Mutations in a minibinder designed against heat shock protein 15

The target is bacterial heat shock protein 15.

Target sequence: MSDTVRLDKWLWAARFFKTRQLAKKAIEGGKIHYNGGRSKTSKIVEQGALIRVPQGWDILEVEVLAVSDQRRGAPEARKLYEETPESRERREREAEARRLTNEVMQHPLKRPDKKQRRDIQRFQRHQGDE

Starting binder sequence: PLDPLTPAEQEDFERFAAKLKQLLEVTIEAIQSQIDLNLIPEARALAELYAGIFKSGAERAEISNYRRVAEEAYDELEKQANKRFRAWRESQ

This is the structural model for those sequences.
């Protein structure tokens, strides 16, 4: 029993959440999946389990490499899990979508307008202004 | 309803259309990936976000060629997203 670790504590130990209460809230809100299903905060974490966790705008799927209730520094926390290849590919594709979105949104969709001409004229006049 | 384009505008339009098509393809794949993971509210939110982006592009476009391809991207995204959500629903 002392060698079992609850899901909320493991998520905190792995540094997916700043506090155990935030981890508990995410589990209760259905944002955490354990081996493909919703889980309870009291779920006991097993080595090899697949956990899906939100991280900012991303959704990570990780495999549990080690069961630990100790929250250490980020390098040590990263040793508790490994992101699945499928999760990495998904994140990379979503990042490409964001990059393409920026290119599309920044693309000029019209010919130069009166505002652009006014900005040029204003720049030319500013040589005389204080 | 196509406006005439200068040669320079034609090149720019083709680059824009290519970027838009690439974005549409990547977006549809991202939606499907989330559906495959049973992340349905997330997949719907993603579809709505990108439909809004394509619709905004169509509304901002003053040249009819750009507006047309943005509208086509919007329509295709809606079609493909609905098709994939329907398939998911039928598989439950």
């Amino acid at each position: 029993m002392s060698d079992t670790v609850r899901l909320d504590k493991w998520l905190w130990a792995a540094r997916f959440f700043k506090t155990r209460q935030l981890a508990k809230k995410a589990i209760e809100g259905g944002k955490i999946h354990y081996n493909g299903g919703r889980s309870k905060t009291s779920k006991i974490v097993e080595q090899g389990a697949l956990i899906r966790v939100p991280q900012g705008w991303d959704i990570l799927e990780v495999e549990v490499l080690a069961v630990s209730d100790q929250r250490r520094g980020a390098p040590e926390a990263r040793k508790l899990y490994e992101e699945t290849p499928e999760s990495r590919e998904r994140r990379e594709r979503e990042a490409e979508a964001r990059r393409l979105t920026n290119e599309v949104m920044q693309h000029p969709l019209k010919r130069p307008d009166k505002k652009q001409r006014r900005d040029i004229q204003r720049f030319q006049r500013h040589q005389g202004d204080e | 309803p196509l406006d005439p384009l200068t040669p320079a505008e034609q090149e720019d339009f083709e680059r824009f259309a290519a970027k838009l098509k690439q974005l549409l393809e990547v977006t549809i794949e991202a939606i499907q990936s989330q559906i495959d993971l049973n992340l349905i509210p997330e997949a719907r939110a993603l579809a709505e976000l990108y439909a809004g982006i394509f619709k905004s592009g169509a509304e901002r476009a003053e040249i009819s060629n750009y507006r047309r391809v943005a509208e086509e991207a919007y329509d295709e995204l809606e079609k493909q997203a609905n098709k994939r959500f329907r398939a998911w629903r039928e598989s439950q």

All structures here, and all gains, losses and ties in binding, are computed rather than measured.

The first trial mutates binder Glu29 to Pro, and the variant is a weaker predicted binder than the starting design, our initial baseline. Glu29, in helix 1, lies against target Arg93 and forms a salt bridge with it. Proline has no charge and lacks the backbone NH that a helix uses for hydrogen bonding, so either loss could be responsible. The variant cannot be placed reliably on the target, and the mutation is dropped.

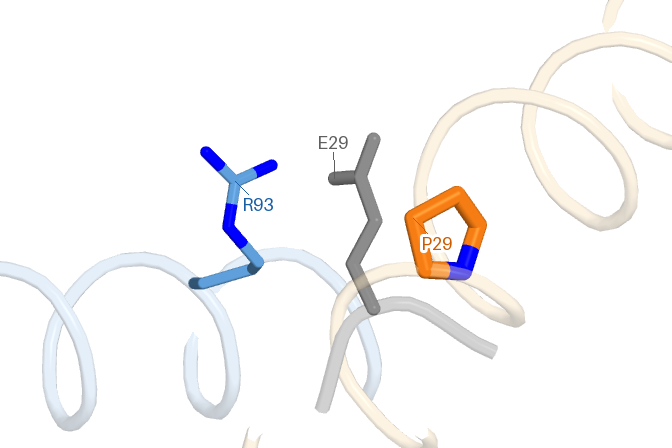
Binder Glu29 to Pro near target Arg93, overlaid on the baseline pose, with the old side chain gray, the new one orange and the target blue. These views use one predicted model apiece and draw its polar contacts as dashes; the text counts only contacts that most of the models share.

Next, binder Glu62 becomes Asp, and predicted binding declines. This loop residue makes a backbone hydrogen bond with target Leu109 and both touches and pairs its charge with target Lys110. Aspartate keeps the charge but is one carbon shorter, so reach may matter here, although the variant's pose is too uncertain to check. Glu62 stays.

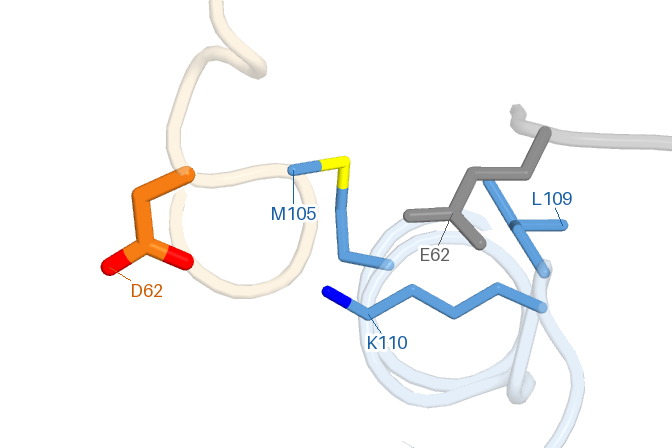
Binder Glu62 to Asp on the baseline pose, with target Met105, Leu109 and Lys110.

Comparing binder Lys19 to Ile with the baseline, the predicted advantage goes to the baseline. Lys19 extends from helix 1 to rest against target Glu103. A flexible, positive side chain plausibly suits that acidic neighbor better than a short, branched hydrocarbon does. No dependable pose emerges, and the lysine is kept.

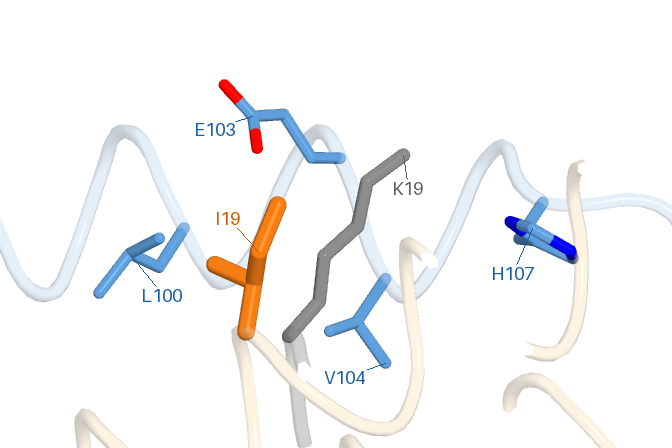
Binder Lys19 to Ile on the baseline pose, with target Leu100, Glu103, Val104 and His107.

The binder variant Pro4 to Asp is predicted to bind about as well as the baseline. Both residues hydrogen-bond to target Arg111 through the loop's backbone, which may explain why the side chain matters little. Binder Phe16 also gains contact with target Val104, without evident benefit. The mutation is not carried forward.

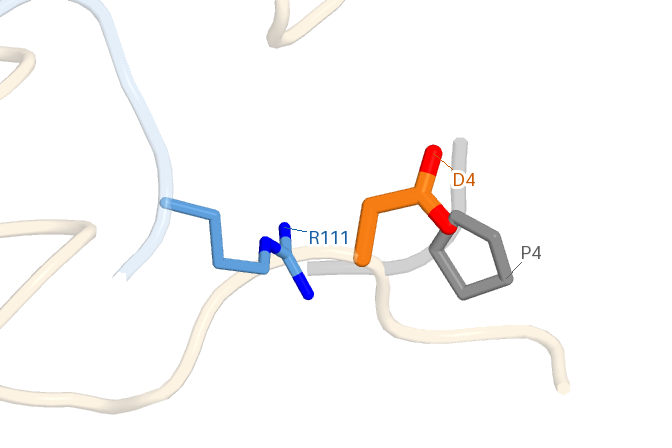
Binder Pro4 to Asp beside target Arg111.

Binder Ile63 is changed to Tyr, and computed binding is essentially unchanged. The isoleucine leans on target Arg111 from a loop, whereas the tyrosine finds no lasting partner. That contact therefore seems dispensable, a reminder that touching the target need not mean contributing much. The baseline stands.

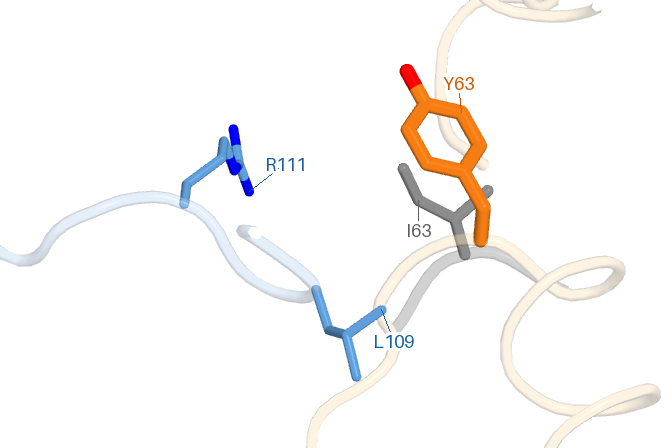
Binder Ile63 to Tyr, with target Leu109 and Arg111.

Between binder Glu42 to Tyr and the baseline, the prediction favors the baseline. Glu42, in helix 2, has no consistent contact with the target, and the variant has no trustworthy pose. The contacts do not explain this result, and the mutation is set aside.

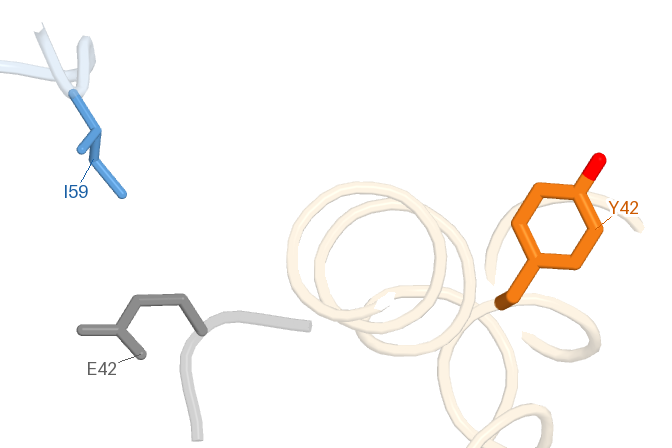
Binder Glu42 to Tyr on the baseline pose, with target Ile59.

The binder variant Tyr50 to Ile is expected to bind more weakly than the baseline. From helix 2, Tyr50 presses against target Thr101 and hydrogen-bonds to it. Tyrosine can satisfy both the nonpolar and the polar character of threonine, while isoleucine is shorter and has no hydroxyl. That is a likely cause, though the variant's placement is unresolved. Tyr50 is retained.

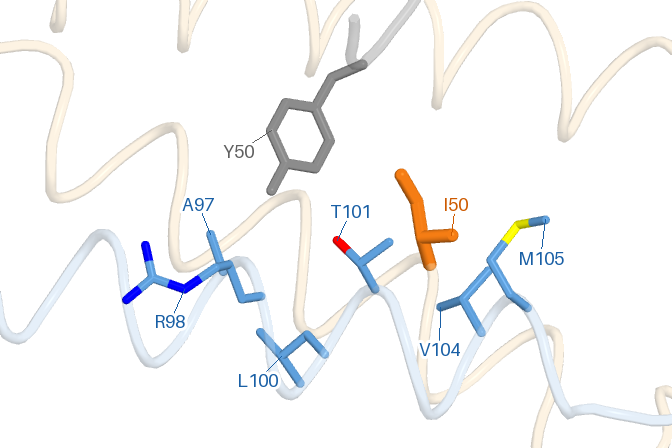
Binder Tyr50 to Ile on the baseline pose, with target residues including Thr101, Val104 and Met105.

Binder Leu37 is replaced by Asp, and the modelled outcome is a decline in binding. Leu37, at the end of helix 1, nestles against target Arg52 and Arg90. An acid might seem a natural partner for arginines, but their side chains also offer nonpolar surface, and leucine's shape and hydrophobicity may count for more here than charge. The variant yields no reliable pose and is discarded.

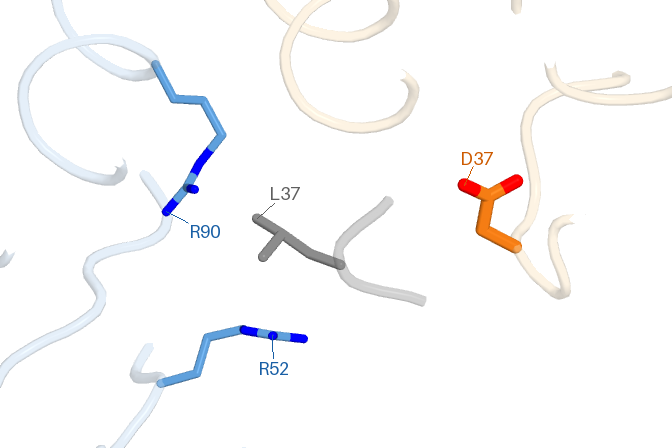
Binder Leu37 to Asp on the baseline pose, with target Arg52 and Arg90.

With binder Leu39 to Pro set against the baseline, the baseline has the predicted advantage and is kept. Leu39 sits in the loop after helix 1 and makes a hydrophobic contact with target Ile59. Proline would shorten that reach and restrict the loop's backbone, but the variant's uncertain pose leaves both explanations open.

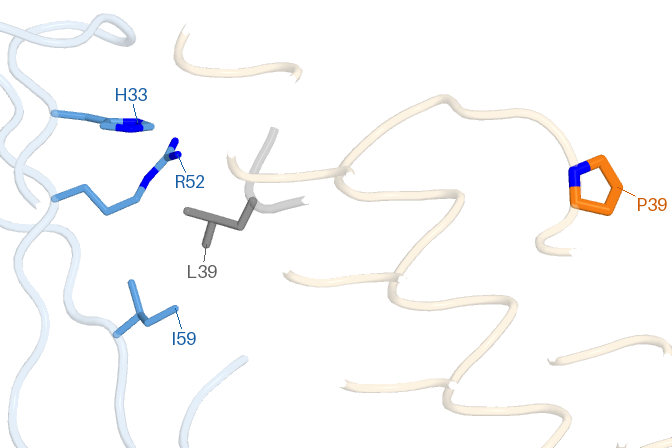
Binder Leu39 to Pro on the baseline pose, with target His33, Arg52 and Ile59.

Mutating binder Glu9 to Thr gives a weaker predicted binder than the baseline. Glu9, early in helix 1, forms a salt bridge with target Arg111. Short, neutral threonine cannot replace that pairing, which probably accounts for the loss. The variant is not placed with confidence, and Glu9 remains.

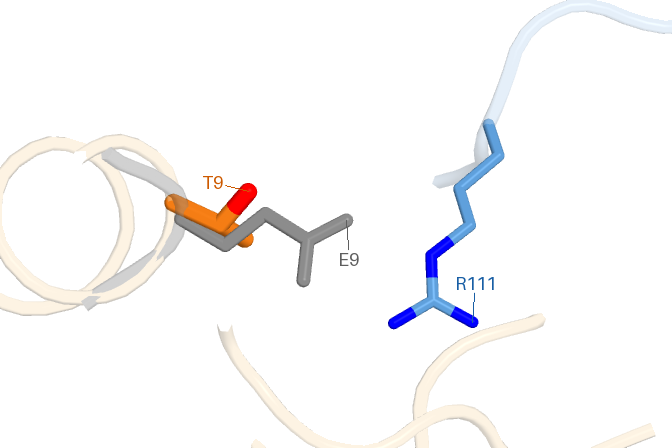
Binder Glu9 to Thr on the baseline pose, beside target Arg111.

Binder Val26 becomes Gln, with no appreciable change in predicted binding. Val26, in helix 1, sits against target Arg93 and Ala97. The longer, polar glutamine only grazes these and target Glu96 and Leu100, while binder Phe16 picks up target Val104. Lighter contacts spread more widely may roughly balance the snug ones lost. The baseline keeps valine.

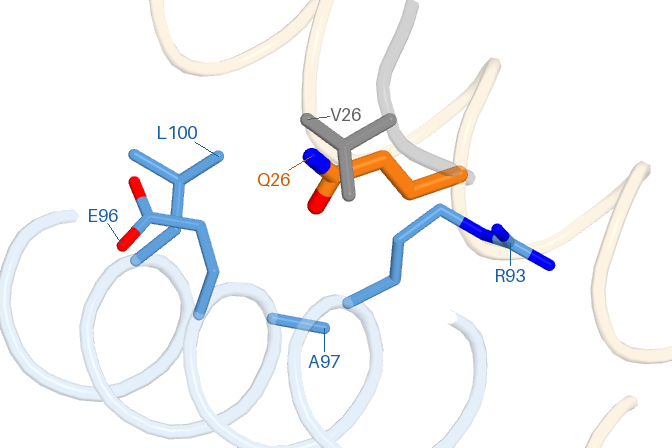
Binder Val26 to Gln, with target Arg93, Glu96, Ala97 and Leu100.

Binder Gln22 to Ile, compared with the baseline, shows a large predicted advantage for the variant. Both side chains contact target Leu100 from helix 1, but isoleucine offers pure hydrocarbon where glutamine carries a polar amide, probably a better match for leucine. Contacts also appear elsewhere: binder Leu23 meets target Thr101, binder Asp36 makes a backbone hydrogen bond to target His33, and binder Leu37 reaches target Lys31. This suggests that the helix seats better along its length. The variant becomes the baseline.

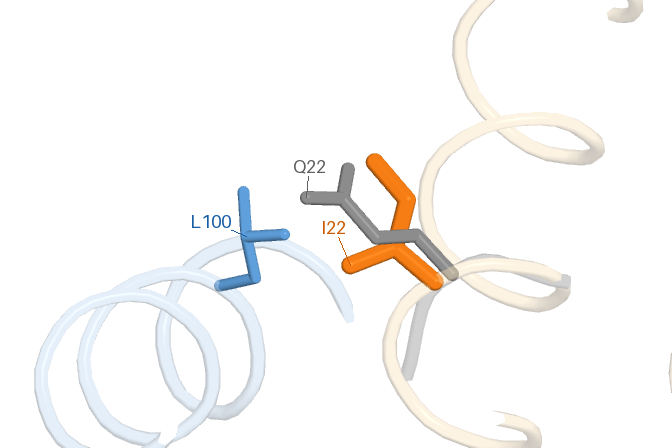
Binder Gln22 to Ile beside target Leu100, with the old binder overlaid on the new pose.

Adding the binder mutation Leu23 to Ile gives a stronger predicted binder than this new baseline. The helix 1 residue keeps its contacts with target Leu100, Thr101 and Val104 and gives up target Ala97. Binder Phe16 and Lys19 now touch target Val104, and binder Tyr66 touches target His107, while Lys19 stops lying against target Glu103. Leucine and isoleucine are the same size, so the gain likely comes from how the different branching fits this surface. The baseline now carries both Ile22 and Ile23.

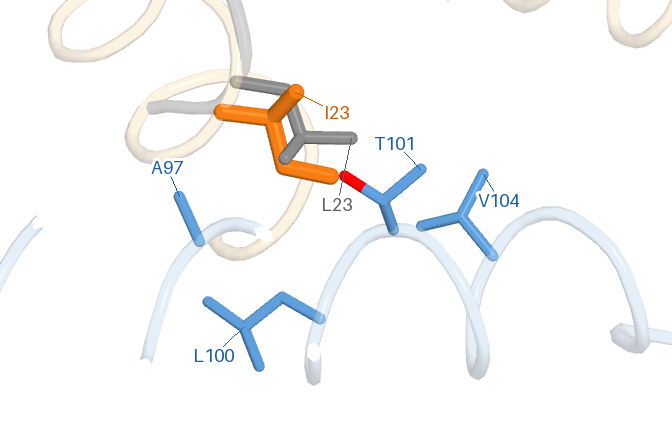
Binder Leu23 to Ile, with target Ala97, Leu100, Thr101 and Val104.

Binder Gly52 is mutated to Arg, and predicted binding falls sharply. Gly52, in helix 2, has no persistent target contact, and the variant cannot be positioned reliably, so the contacts offer no explanation. A long, charged side chain may simply lack room where glycine sits. The mutation is rejected.

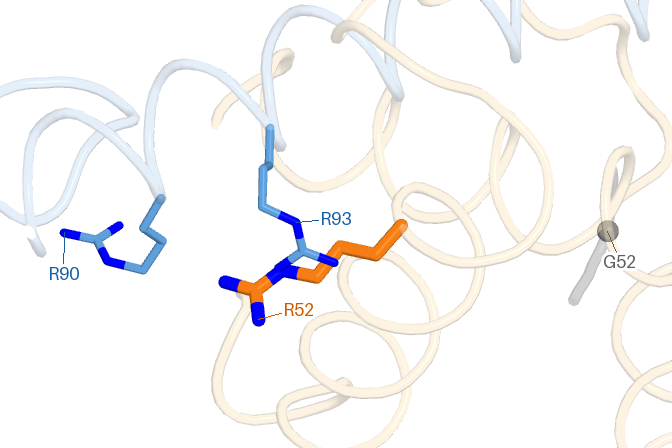
Binder Gly52 to Arg on the baseline pose, with target Arg90 and Arg93.

The binder variant Leu20 to Phe is about equivalent to the baseline in computed binding. Either side chain rests on target Val104 from helix 1. The position appears to tolerate a larger hydrophobic group without profiting from it, and Leu20 stays.

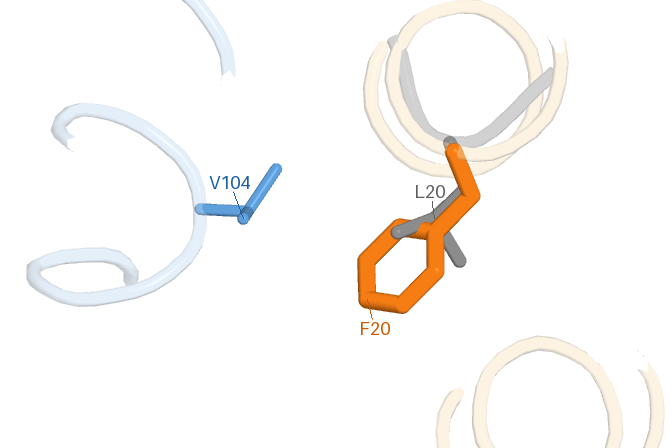
Binder Leu20 to Phe beside target Val104.

Binder Leu37 is changed to Phe, and the predicted outcome is a steep decline. In the current baseline, this leucine lies among target Lys31, His33 and Ile59. Phenylalanine is also nonpolar, but its rigid ring may not fit there, and no credible pose results. Together with the aspartate trial, this suggests that the site depends on leucine's shape as well as its hydrophobicity. Leucine is kept.

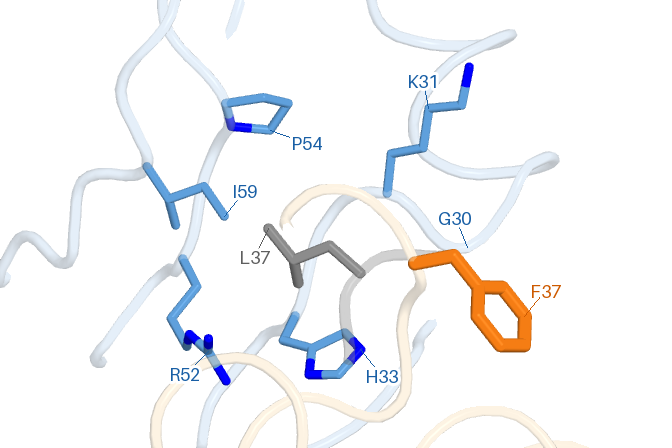
Binder Leu37 to Phe on the baseline pose, with target residues including Lys31, His33 and Ile59.

Weighing binder Asp3 to Glu against the baseline, the prediction favors the baseline by a wide margin. Neither residue holds a steady contact with the target from this N-terminal loop. Yet the pose shifts, and binder Tyr50 loses its hydrogen bond to target Thr101. That loss may contribute, but local contacts do not explain why so conservative a mutation moves the binder. Asp3 remains.

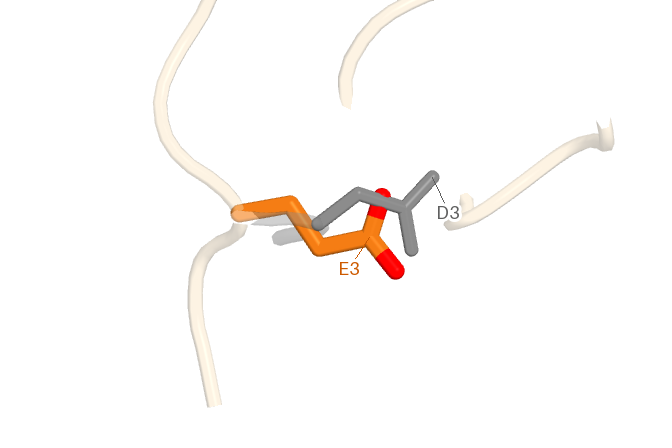
Binder Asp3 to Glu, with the old binder overlaid on the new pose and no target residue near enough to draw.

The binder variant Arg60 to Tyr roughly matches the baseline in predicted binding. Arg60, at the end of helix 2, hydrogen-bonds to the backbone of target Val104 and His107 and lies against target Leu109. Tyrosine merely brushes target Lys110, so the arginine's contacts apparently add less than one might expect. The mutation is not adopted.

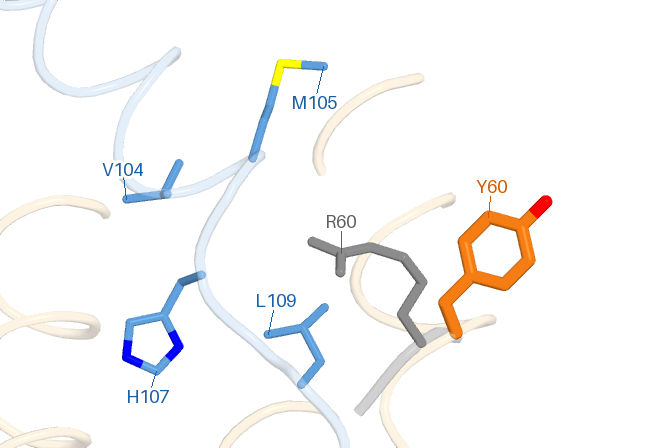
Binder Arg60 to Tyr, with target Val104, Met105, His107 and Leu109.

The best design of the series carries Gln22 to Ile and Leu23 to Ile. It has a confidently modelled interface and is predicted to bind far better than the start.

Final binder sequence: PLDPLTPAEQEDFERFAAKLKIILEVTIEAIQSQIDLNLIPEARALAELYAGIFKSGAERAEISNYRRVAEEAYDELEKQANKRFRAWRESQ

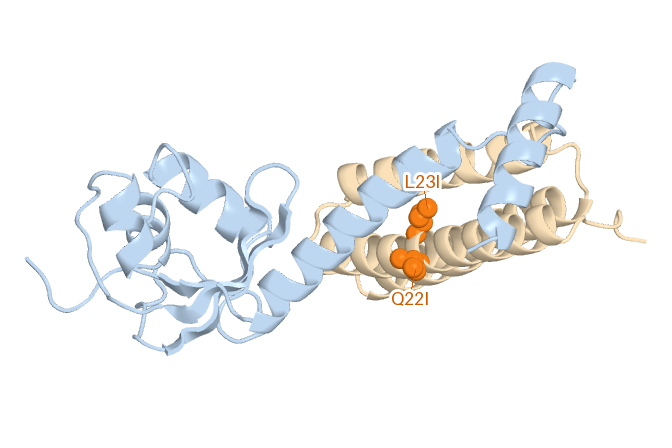
The final complex, with the target pale blue, the binder pale orange and the mutated binder side chains Ile22 and Ile23 as orange spheres.

Against this target, the predictions favor a hydrophobic face on binder helix 1, laid along target Leu100, Thr101 and Val104. Isoleucine is preferred over glutamine at binder position 22, the largest gain, and over leucine at 23. Nearby, binder position 20 accepts leucine or phenylalanine, and 26 accepts valine or glutamine. Binder positions 37 and 39 do best with leucine against target Lys31 and Ile59, and position 50 with a tyrosine that both covers and hydrogen-bonds to target Thr101.

Around this core, the predictions favor long side chains of complementary charge: binder Glu9, Lys19, Glu29 and Glu62 face target Arg111, Glu103, Arg93 and Lys110, respectively. Binder positions 4, 60 and 63 tolerate the replacements tried. The binder changes to avoid are shortening or neutralizing those long charged residues, proline at 29 or 39, aspartate or phenylalanine at 37, and isoleucine at 50. Positions without steady target contacts also call for care, since the mutations at binder Asp3, Glu42 and Gly52 all weaken predicted binding.